Designing a minibinder against a Ralstonia DUF4376 protein

The target is a DUF4376 domain-containing protein from Ralstonia, and the sequence used may be just one domain of it. Its site is a helical surface with both hydrophobic and charged side chains.

Target sequence: MEYQLGSNDTVVRLDDNAIIPADPDNADYREYLAWVEAGNTAMPRSSQTSADAKSAQVTIVETAYRAAAQQPVSYMQTMFQADVASQAGVAKALVAGAPLPPDFFWLDAANRRVPMTFVQLQGLAGAMLAQRQAAFAKKTTLKERIRNAEADEDVQAVTWD

The starting binder has 69 residues, with an opening loop and two helices facing the site.

Starting binder: QEPFGMSIESLESFAKPQMKDAKELREEGEEGSEETKKELEFILTDIANVLILLIVLIKQEEEEEEEEQ

The predicted pose of the binder on its target:
């Protein structure tokens, strides 16, 4: 078990990057103190750790963004898949244009056939687009906060939720 | 009523920051990070889908102009 000094007297447990407050009632902090008493020394706080912390947090935010942008969407009182392939399929059908083939349908998230007009297919594309736009805007805001943070504690406080 | 809830101008305005992100990610991805490559691929795919929707709107605008003439 290795530790590094963090900001505001915190300690970072390097195995899992847990931020441990300097609170004698905290079990992780007591474990750290016992480790020090055994003759060990935490790594010093460094600006390289801050750069690595920002990179790791950006990855966390971007991963959440890609998941949020691909969640099923609610449309026509059911749920439709909105993963990248589904979005490409809807866009491709729209480019082909009206009129749609007779008995045209789209599969919902439960693989049920939903009869759909061209205008309804445009609405489905709009629902998918709105979700991606909202997710992209949220990612952009969170990454700006990460970029502007000056301490590791502030970096790791930037979460998707 | 606009088909995707967005005008041509609004879709273009959405695509611009995505292109900026893609450029930044491409420059970083040259170092081989798998996470950077995942994000870059996702953003480029999203840009492509937005551009396809722009094509749909442009075609509809041309049809409306022909009907008015």
């Amino acid at each position: 078990m290795e530790y590094q000094l963090g900001s505001n007297d915190t300690v970072v447990r390097l195995d899992d990057n847990a931020i441990i407050p300097a609170d004698p009632d905290n079990a992780d902090y007591r474990e750290y103190l016992a480790w020090v008493e055994a003759g060990n020394t935490a790594m010093p706080r460094s600006s390289q750790t801050s750069a690595d912390a920002k990179s790791a947090q950006v990855t966390i935010v971007e991963t959440a963004y890609r998941a949020a942008a691909q969640q099923p969407v609610s449309y026509m009182q059911t749920m439709f898949q909105a993963d990248v392939a589904s979005q490409a399929g809807v866009a491709k059908a729209l480019v082909a244009g009206a009129p749609l083939p007779p008995d045209f349908f789209w599969l919902d998230a439960a693989n049920r056939r939903v009869p759909m007009t061209f205008v309804q297919l445009q609405g489905l594309a709009g629902a998918m687009l709105a979700q991606r736009q909202a997710a992209f805007a949220k990612k952009t805001t969170l990454k700006e906060r990460i970029r502007n943070a000056e301490a590791d504690e502030d970096v790791q406080a930037v979460t998707w939720d | 009523q606009e088909p995707f809830g967005m005008s041509i101008e609004s879709l273009e305005s959405f695509a611009k920051p995505q292109m900026k992100d893609a450029k930044e990610l491409r420059e970083e991805g040259e170092e081989g990070s798998e996470e950077t490559k995942k994000e870059l691929e996702f953003i480029l795919t999203d840009i492509a889908n937005v551009l396809i929707l722009l094509i749909v709107l442009i075609k509809q605008e041309e049809e409306e102009e022909e009907e008015e003439q």

All structures and binding effects described here are computed, not measured in a laboratory. Each step changes the binder and compares it with the template, the best design so far. Residues belong to the binder unless marked as the target's.

Step 1. Problem: What does E35P+K59L, near opposite ends of helix 2, do to the starting design?
Solution: Predicted affinity is far lower, and no reliable complex emerges. In the template, E35 touches target T59 and forms a salt bridge with target R66, while K59 hydrogen-bonds to the backbone of target V95. Neither new side chain can make those polar bonds, and proline may also disturb the helix.

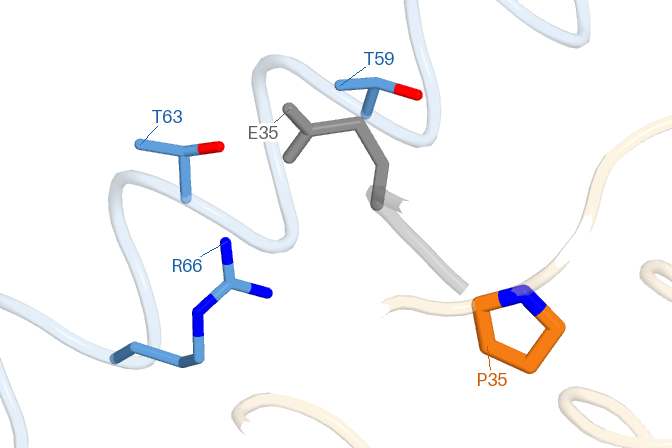
E35P laid onto the template's pose near target T59 and R66, with the old side chain gray, the new one orange and target residues blue. Here and below, any dashes link polar atoms that lie close in one sampled model; some don't hold up in repeat predictions, and the text doesn't count them.

Step 2. Problem: How does D46F+I52L, also in helix 2, fare?
Solution: Computed binding goes down sharply, with no dependable placement. D46 forms a salt bridge with target R132, and I52 rests against target A91 and V95. Removing the charge seems more disruptive than reshaping a hydrophobic side chain, but the pair cannot be separated.

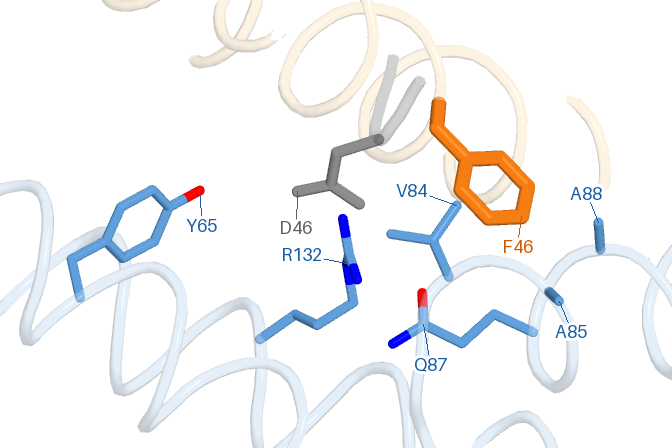
D46F superimposed on the template's pose, with target V84, Q87 and R132.

Step 3. Problem: What follows from F14L+Q60P, one change in each helix?
Solution: The result is a large predicted loss and an uncertain binding position. F14 lies across target L129, Q133 and F136, whereas Q60 only grazes target Q122. Leucine may cover less of that surface, and proline may distort helix 2.

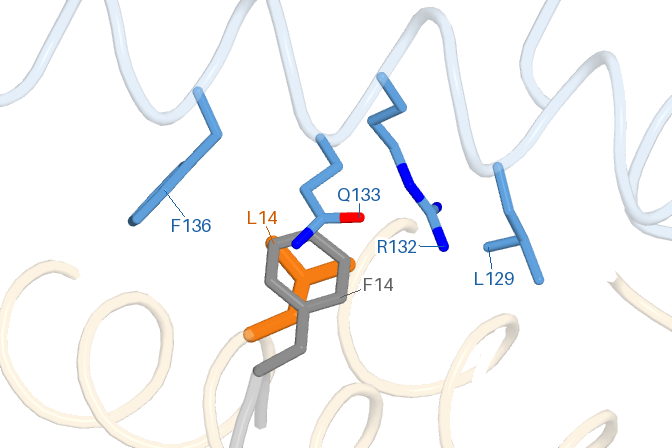
F14L beside target L129, Q133 and F136.

Step 4. Problem: Where does D21E+F42H, again spanning both helices, leave the design?
Solution: It underperforms badly in silico and cannot be placed with confidence. D21 touches target F136 and pairs with target K139. F42 nestles among target Y65, R66, A69, Q70, V84 and R132. Glutamate preserves the charge at 21, so the smaller, more polar ring at 42 is the likelier cause.

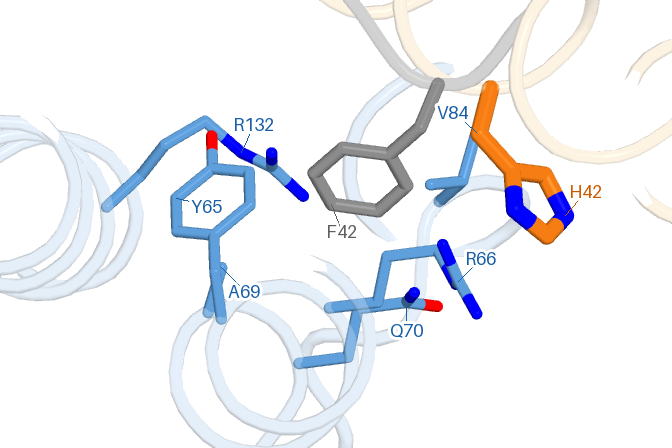
F42H among target Y65, R66, A69, Q70, V84 and R132.

Step 5. Problem: What happens with F42H+V56Y, both in helix 2?
Solution: Predicted binding is greatly reduced, again without a trustworthy complex. Besides altering the F42 ring, this puts a bulky tyrosine where valine fits against target L94 and V95. Two losses sharing F42H make histidine a suspect, though tyrosine could also crowd the interface.

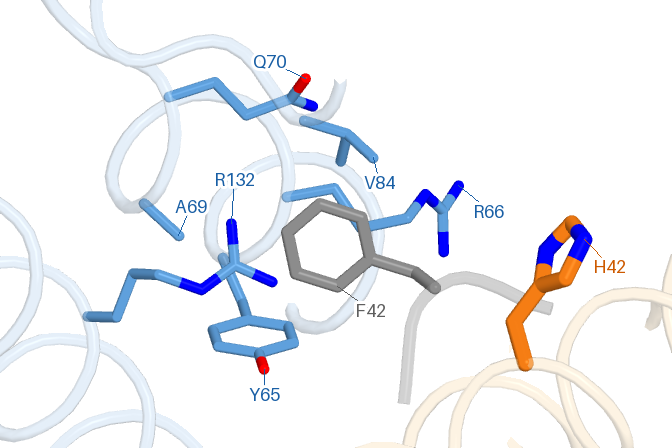
F42H overlaid on the template's pose, near target Y65, R66 and V84.

Step 6. Problem: How does the helix 2 pair E39K+D46N compare?
Solution: Predicted affinity is much lower, and the binding position is unresolved. E39 touches target E62 and Y65 and bridges to target R66 and K139. Lysine could ease repulsion from target E62 but would face those positive neighbors, while neutral asparagine gives up the salt bridge to target R132.

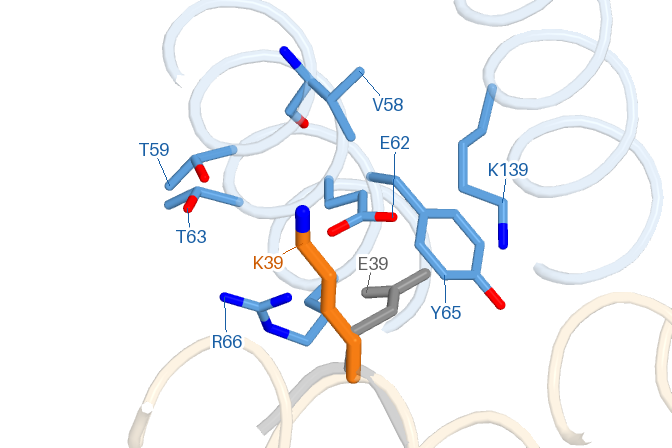
E39K laid onto the template's pose, with target E62, R66 and K139.

Step 7. Problem: What is the effect of S10E+E35D, in helices 1 and 2?
Solution: Computed binding goes up, and this variant becomes the template. Position 10 has no steady contact as either residue. The shorter D35 still touches target T59 and bridges to target R66, but now sits near the like charge of target E62. These contacts do not explain the gain.

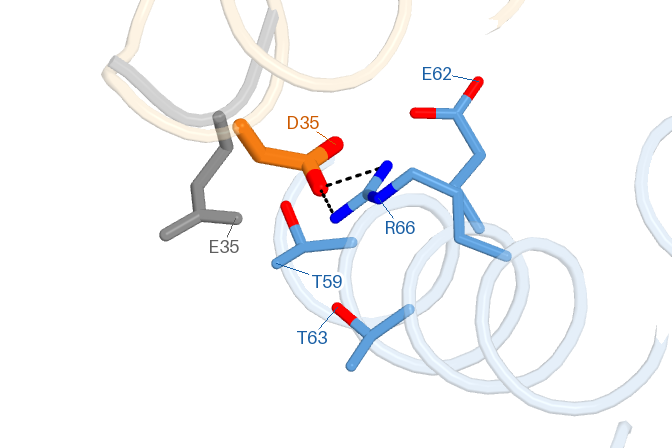
E35D near target T59, E62 and R66.

Step 8. Problem: What does M6G+D46R, in the loop and helix 2, do?
Solution: It brings a large predicted loss, with no convincing arrangement of the two proteins. M6 leans on target L129 and Q133, and glycine has no side chain to do so. Arginine at 46 would replace attraction to target R132 with repulsion.

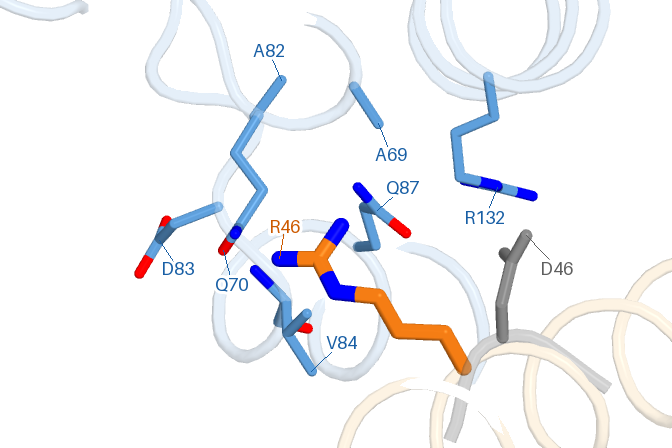
D46R superimposed on the template's pose, near target V84, Q87 and R132.

Step 9. Problem: How does F42D+D46Y, a helical turn apart, fare?
Solution: The variant falls far below the template in computed binding and has no reliable placement. The acidic and aromatic side chains effectively trade places, removing both the ring beside target Y65 and V84 and the charge at 46 that meets target R132. Their arrangement appears to matter.

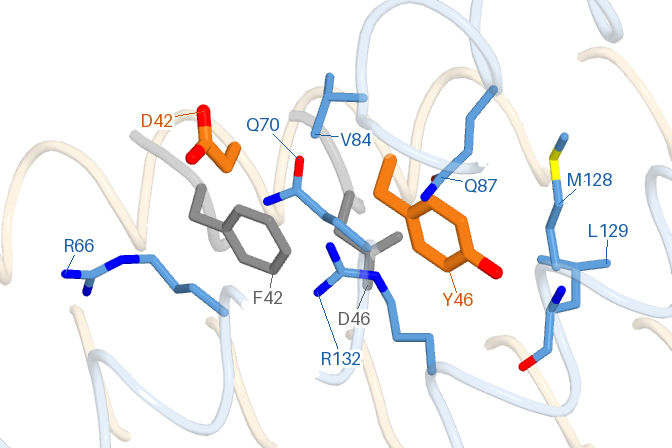
F42D+D46Y with target R66, V84 and R132.

Step 10. Problem: What comes of E39L+F42Y in helix 2?
Solution: Predicted binding is strongly reduced, leaving the complex in doubt. Leucine cannot form the salt bridges of E39 with target R66 and K139. Tyrosine keeps the ring at 42 but adds a hydroxyl that may not fit. Either change could account for the loss.

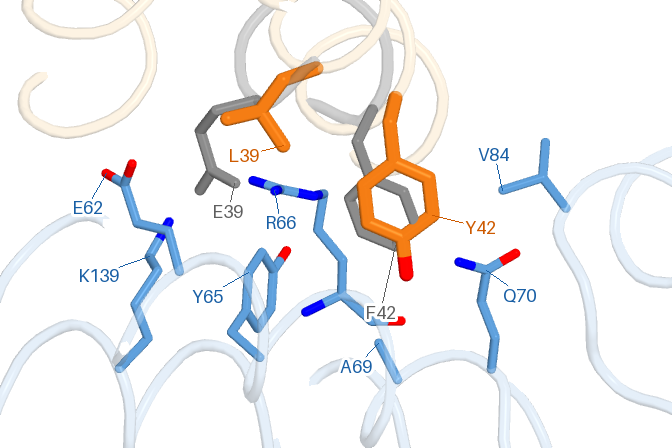
E39L+F42Y overlaid on the template's pose, with target Y65, R66 and K139.

Step 11. Problem: Where does F42K+I52L, along the same helix, land?
Solution: It underperforms by a wide margin in silico, with no credible binding position. A flexible positive chain replaces the ring next to target R66, plausibly costing packing and adding repulsion. I52L, beside target A91 and V95, also appears in step 2, so it cannot be assumed harmless.

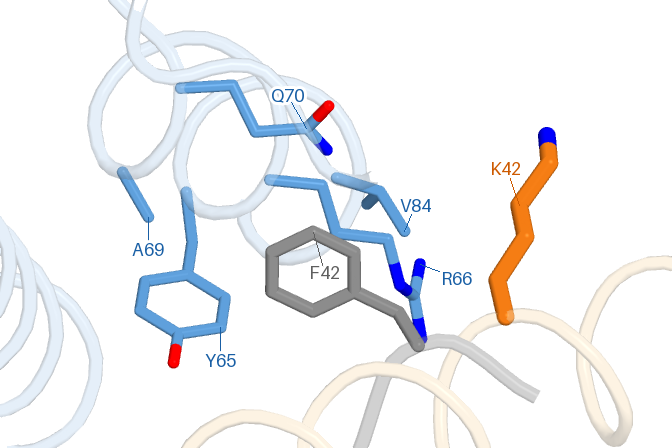
F42K among target Y65, R66, A69, Q70 and V84.

Step 12. Problem: What does E39S+N49F, both in helix 2, produce?
Solution: Predicted affinity is far lower. N49 only brushes target Q87, A88 and R132, whereas F49 settles against target Q87, A91, A125, M128 and L129. S39 hydrogen-bonds to target R66, but the salt bridges from this position to target R66 and K139 vanish. That loss may outweigh the new packing.

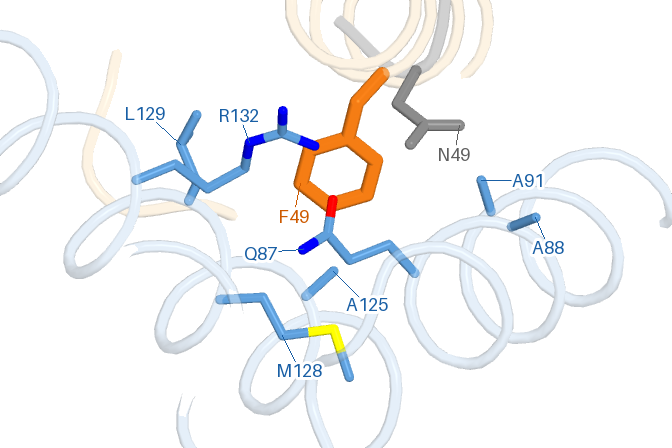
N49F near target Q87, A91, A125, M128 and L129.

Step 13. Problem: How does F4L+L11I, in the loop and helix 1, compare?
Solution: Computed binding goes down steeply, and no dependable complex forms. F4 covers target L94, Q122 and A125, and L11 meets target L129 in the starting design. Both replacements remain hydrophobic, which suggests that size or shape matters at one or both positions.

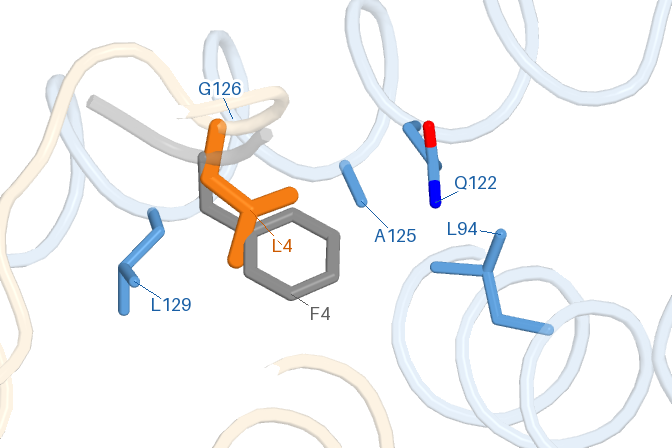
F4L beside target L94, Q122 and A125.

Step 14. Problem: What happens with M6F+N49F, in the loop and helix 2?
Solution: This is a predicted gain, and both changes enter the template. F6 keeps contact with target L129 and trades target Q133 for target A130. F49 fills the same largely hydrophobic patch as in step 12, although I52 loses touch with target V95. Extra nonpolar packing plausibly helps, but neither ring earns the credit alone. The contrast also points toward E39S as the trouble in step 12.

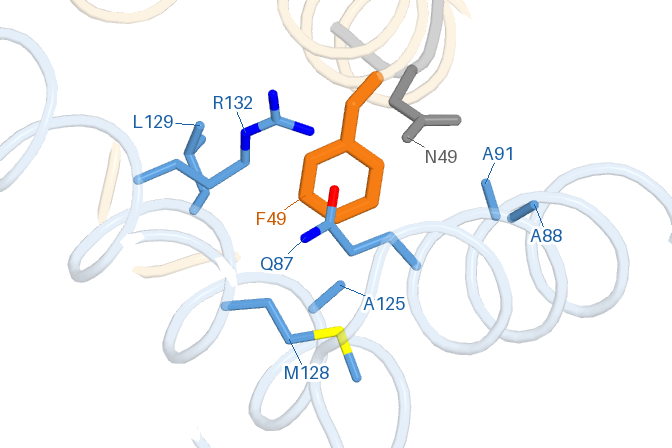
N49F with target Q87, A91, A125, M128 and L129.

Step 15. Problem: What follows from F14V+F42D, one in each helix?
Solution: Predicted binding is much reduced. V14 still reaches target Q133 but no longer target L129. D42 gains a salt bridge with target R66 while losing the ring's contacts with target Y65, A69, Q70, V84 and R132. The new charge pair apparently cannot repay so much lost packing.

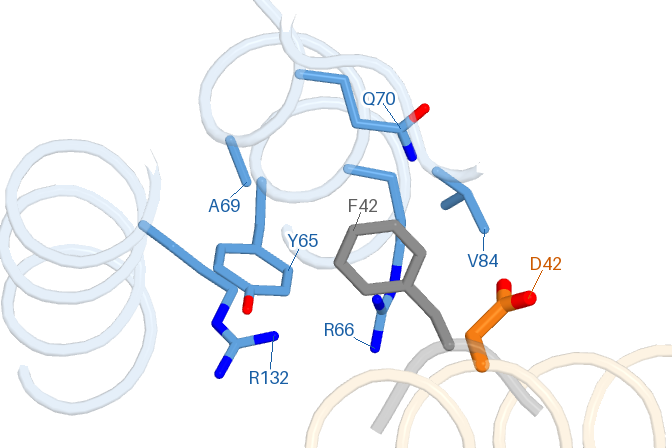
F42D near target Y65, R66, V84 and R132.

Step 16. Problem: What does P3S+V56I, in the loop and helix 2, do?
Solution: Predicted binding is essentially unchanged, so the template stays. S3 only skims target Q122, which P3 rests on. I56 keeps target L94 but loses target V95, and F6 picks up target G126. These positions seem to tolerate modest changes, unless the effects cancel.

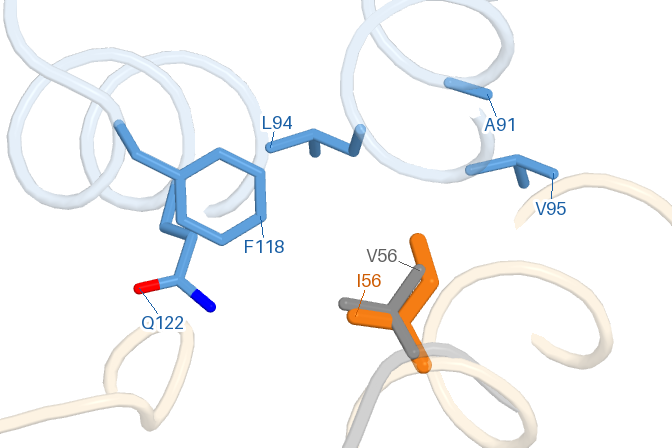
V56I beside target L94 and V95.

Step 17. Problem: How does E39R+F42L, in helix 2, fare?
Solution: The outcome is a large predicted loss. R39 forms a salt bridge with target E62 at the expense of those with target R66 and K139. L42 retains only target R66 from the ring's surroundings. Relieving the repulsion from target E62 seems insufficient to offset these losses.

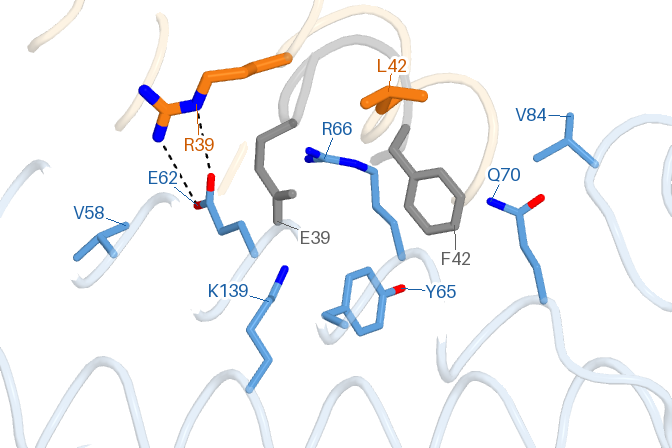
E39R+F42L with target E62, Y65, R66 and K139.

Step 18. Problem: What is the effect of P17A in helix 1?
Solution: It outperforms the template in silico and is kept. Alanine touches target F136 just as proline does. Elsewhere, F14 regains target F136, L11 meets target L129 and D21 adds a salt bridge to target K143, while hydrogen bonds to target Q133 and R132 disappear. This lone change owns the gain, perhaps because alanine permits a more regular helix.

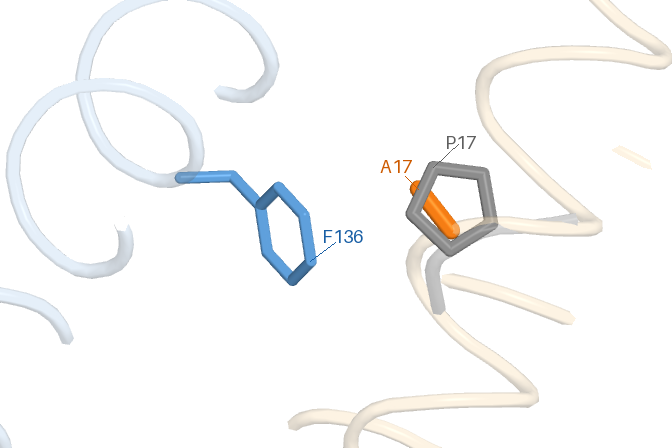
P17A beside target F136.

The best design overall carries M6F+S10E+P17A+E35D+N49F. Its predicted binding is far better than the starting design's, and its interface is modelled with confidence.

Final binder: QEPFGFSIEELESFAKAQMKDAKELREEGEEGSEDTKKELEFILTDIAFVLILLIVLIKQEEEEEEEEQ

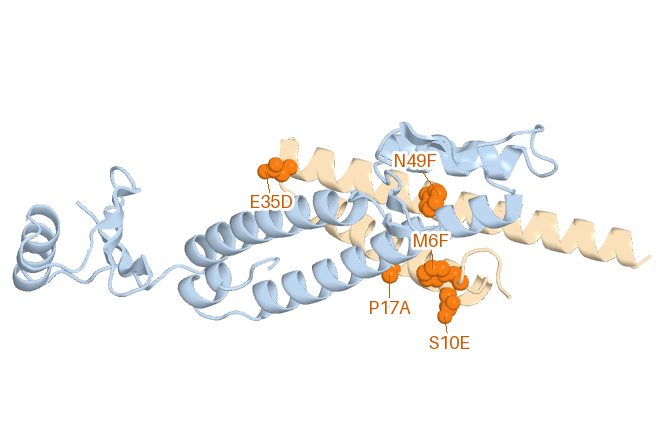
The final complex, with the target pale blue, the binder pale orange and side chains that differ from the start as orange spheres.

The predictions favor a binder that lays aromatic rings on this target's packing surfaces and acids beside its positive charges. F42 fits between target Y65, V84 and their neighbors, F14 covers target L129 and F136, and F4 meets target L94 and A125. F6 and F49 together add packing near target A130 and A91, supported by aliphatic side chains at 11, 52, 53 and 56. Among the acids, D46 pairs with target R132, E39 with target R66 and K139, and D21 with target K139 and K143. Alanine is preferred to proline at 17.

The predictions argue against replacing F42, shrinking F4 or F14, removing or reversing the charge at 39 or 46, and introducing proline into helix 2. All these warnings come from paired changes, so they are firmest at 39, 42 and 46, where several different replacements each accompany a large predicted loss.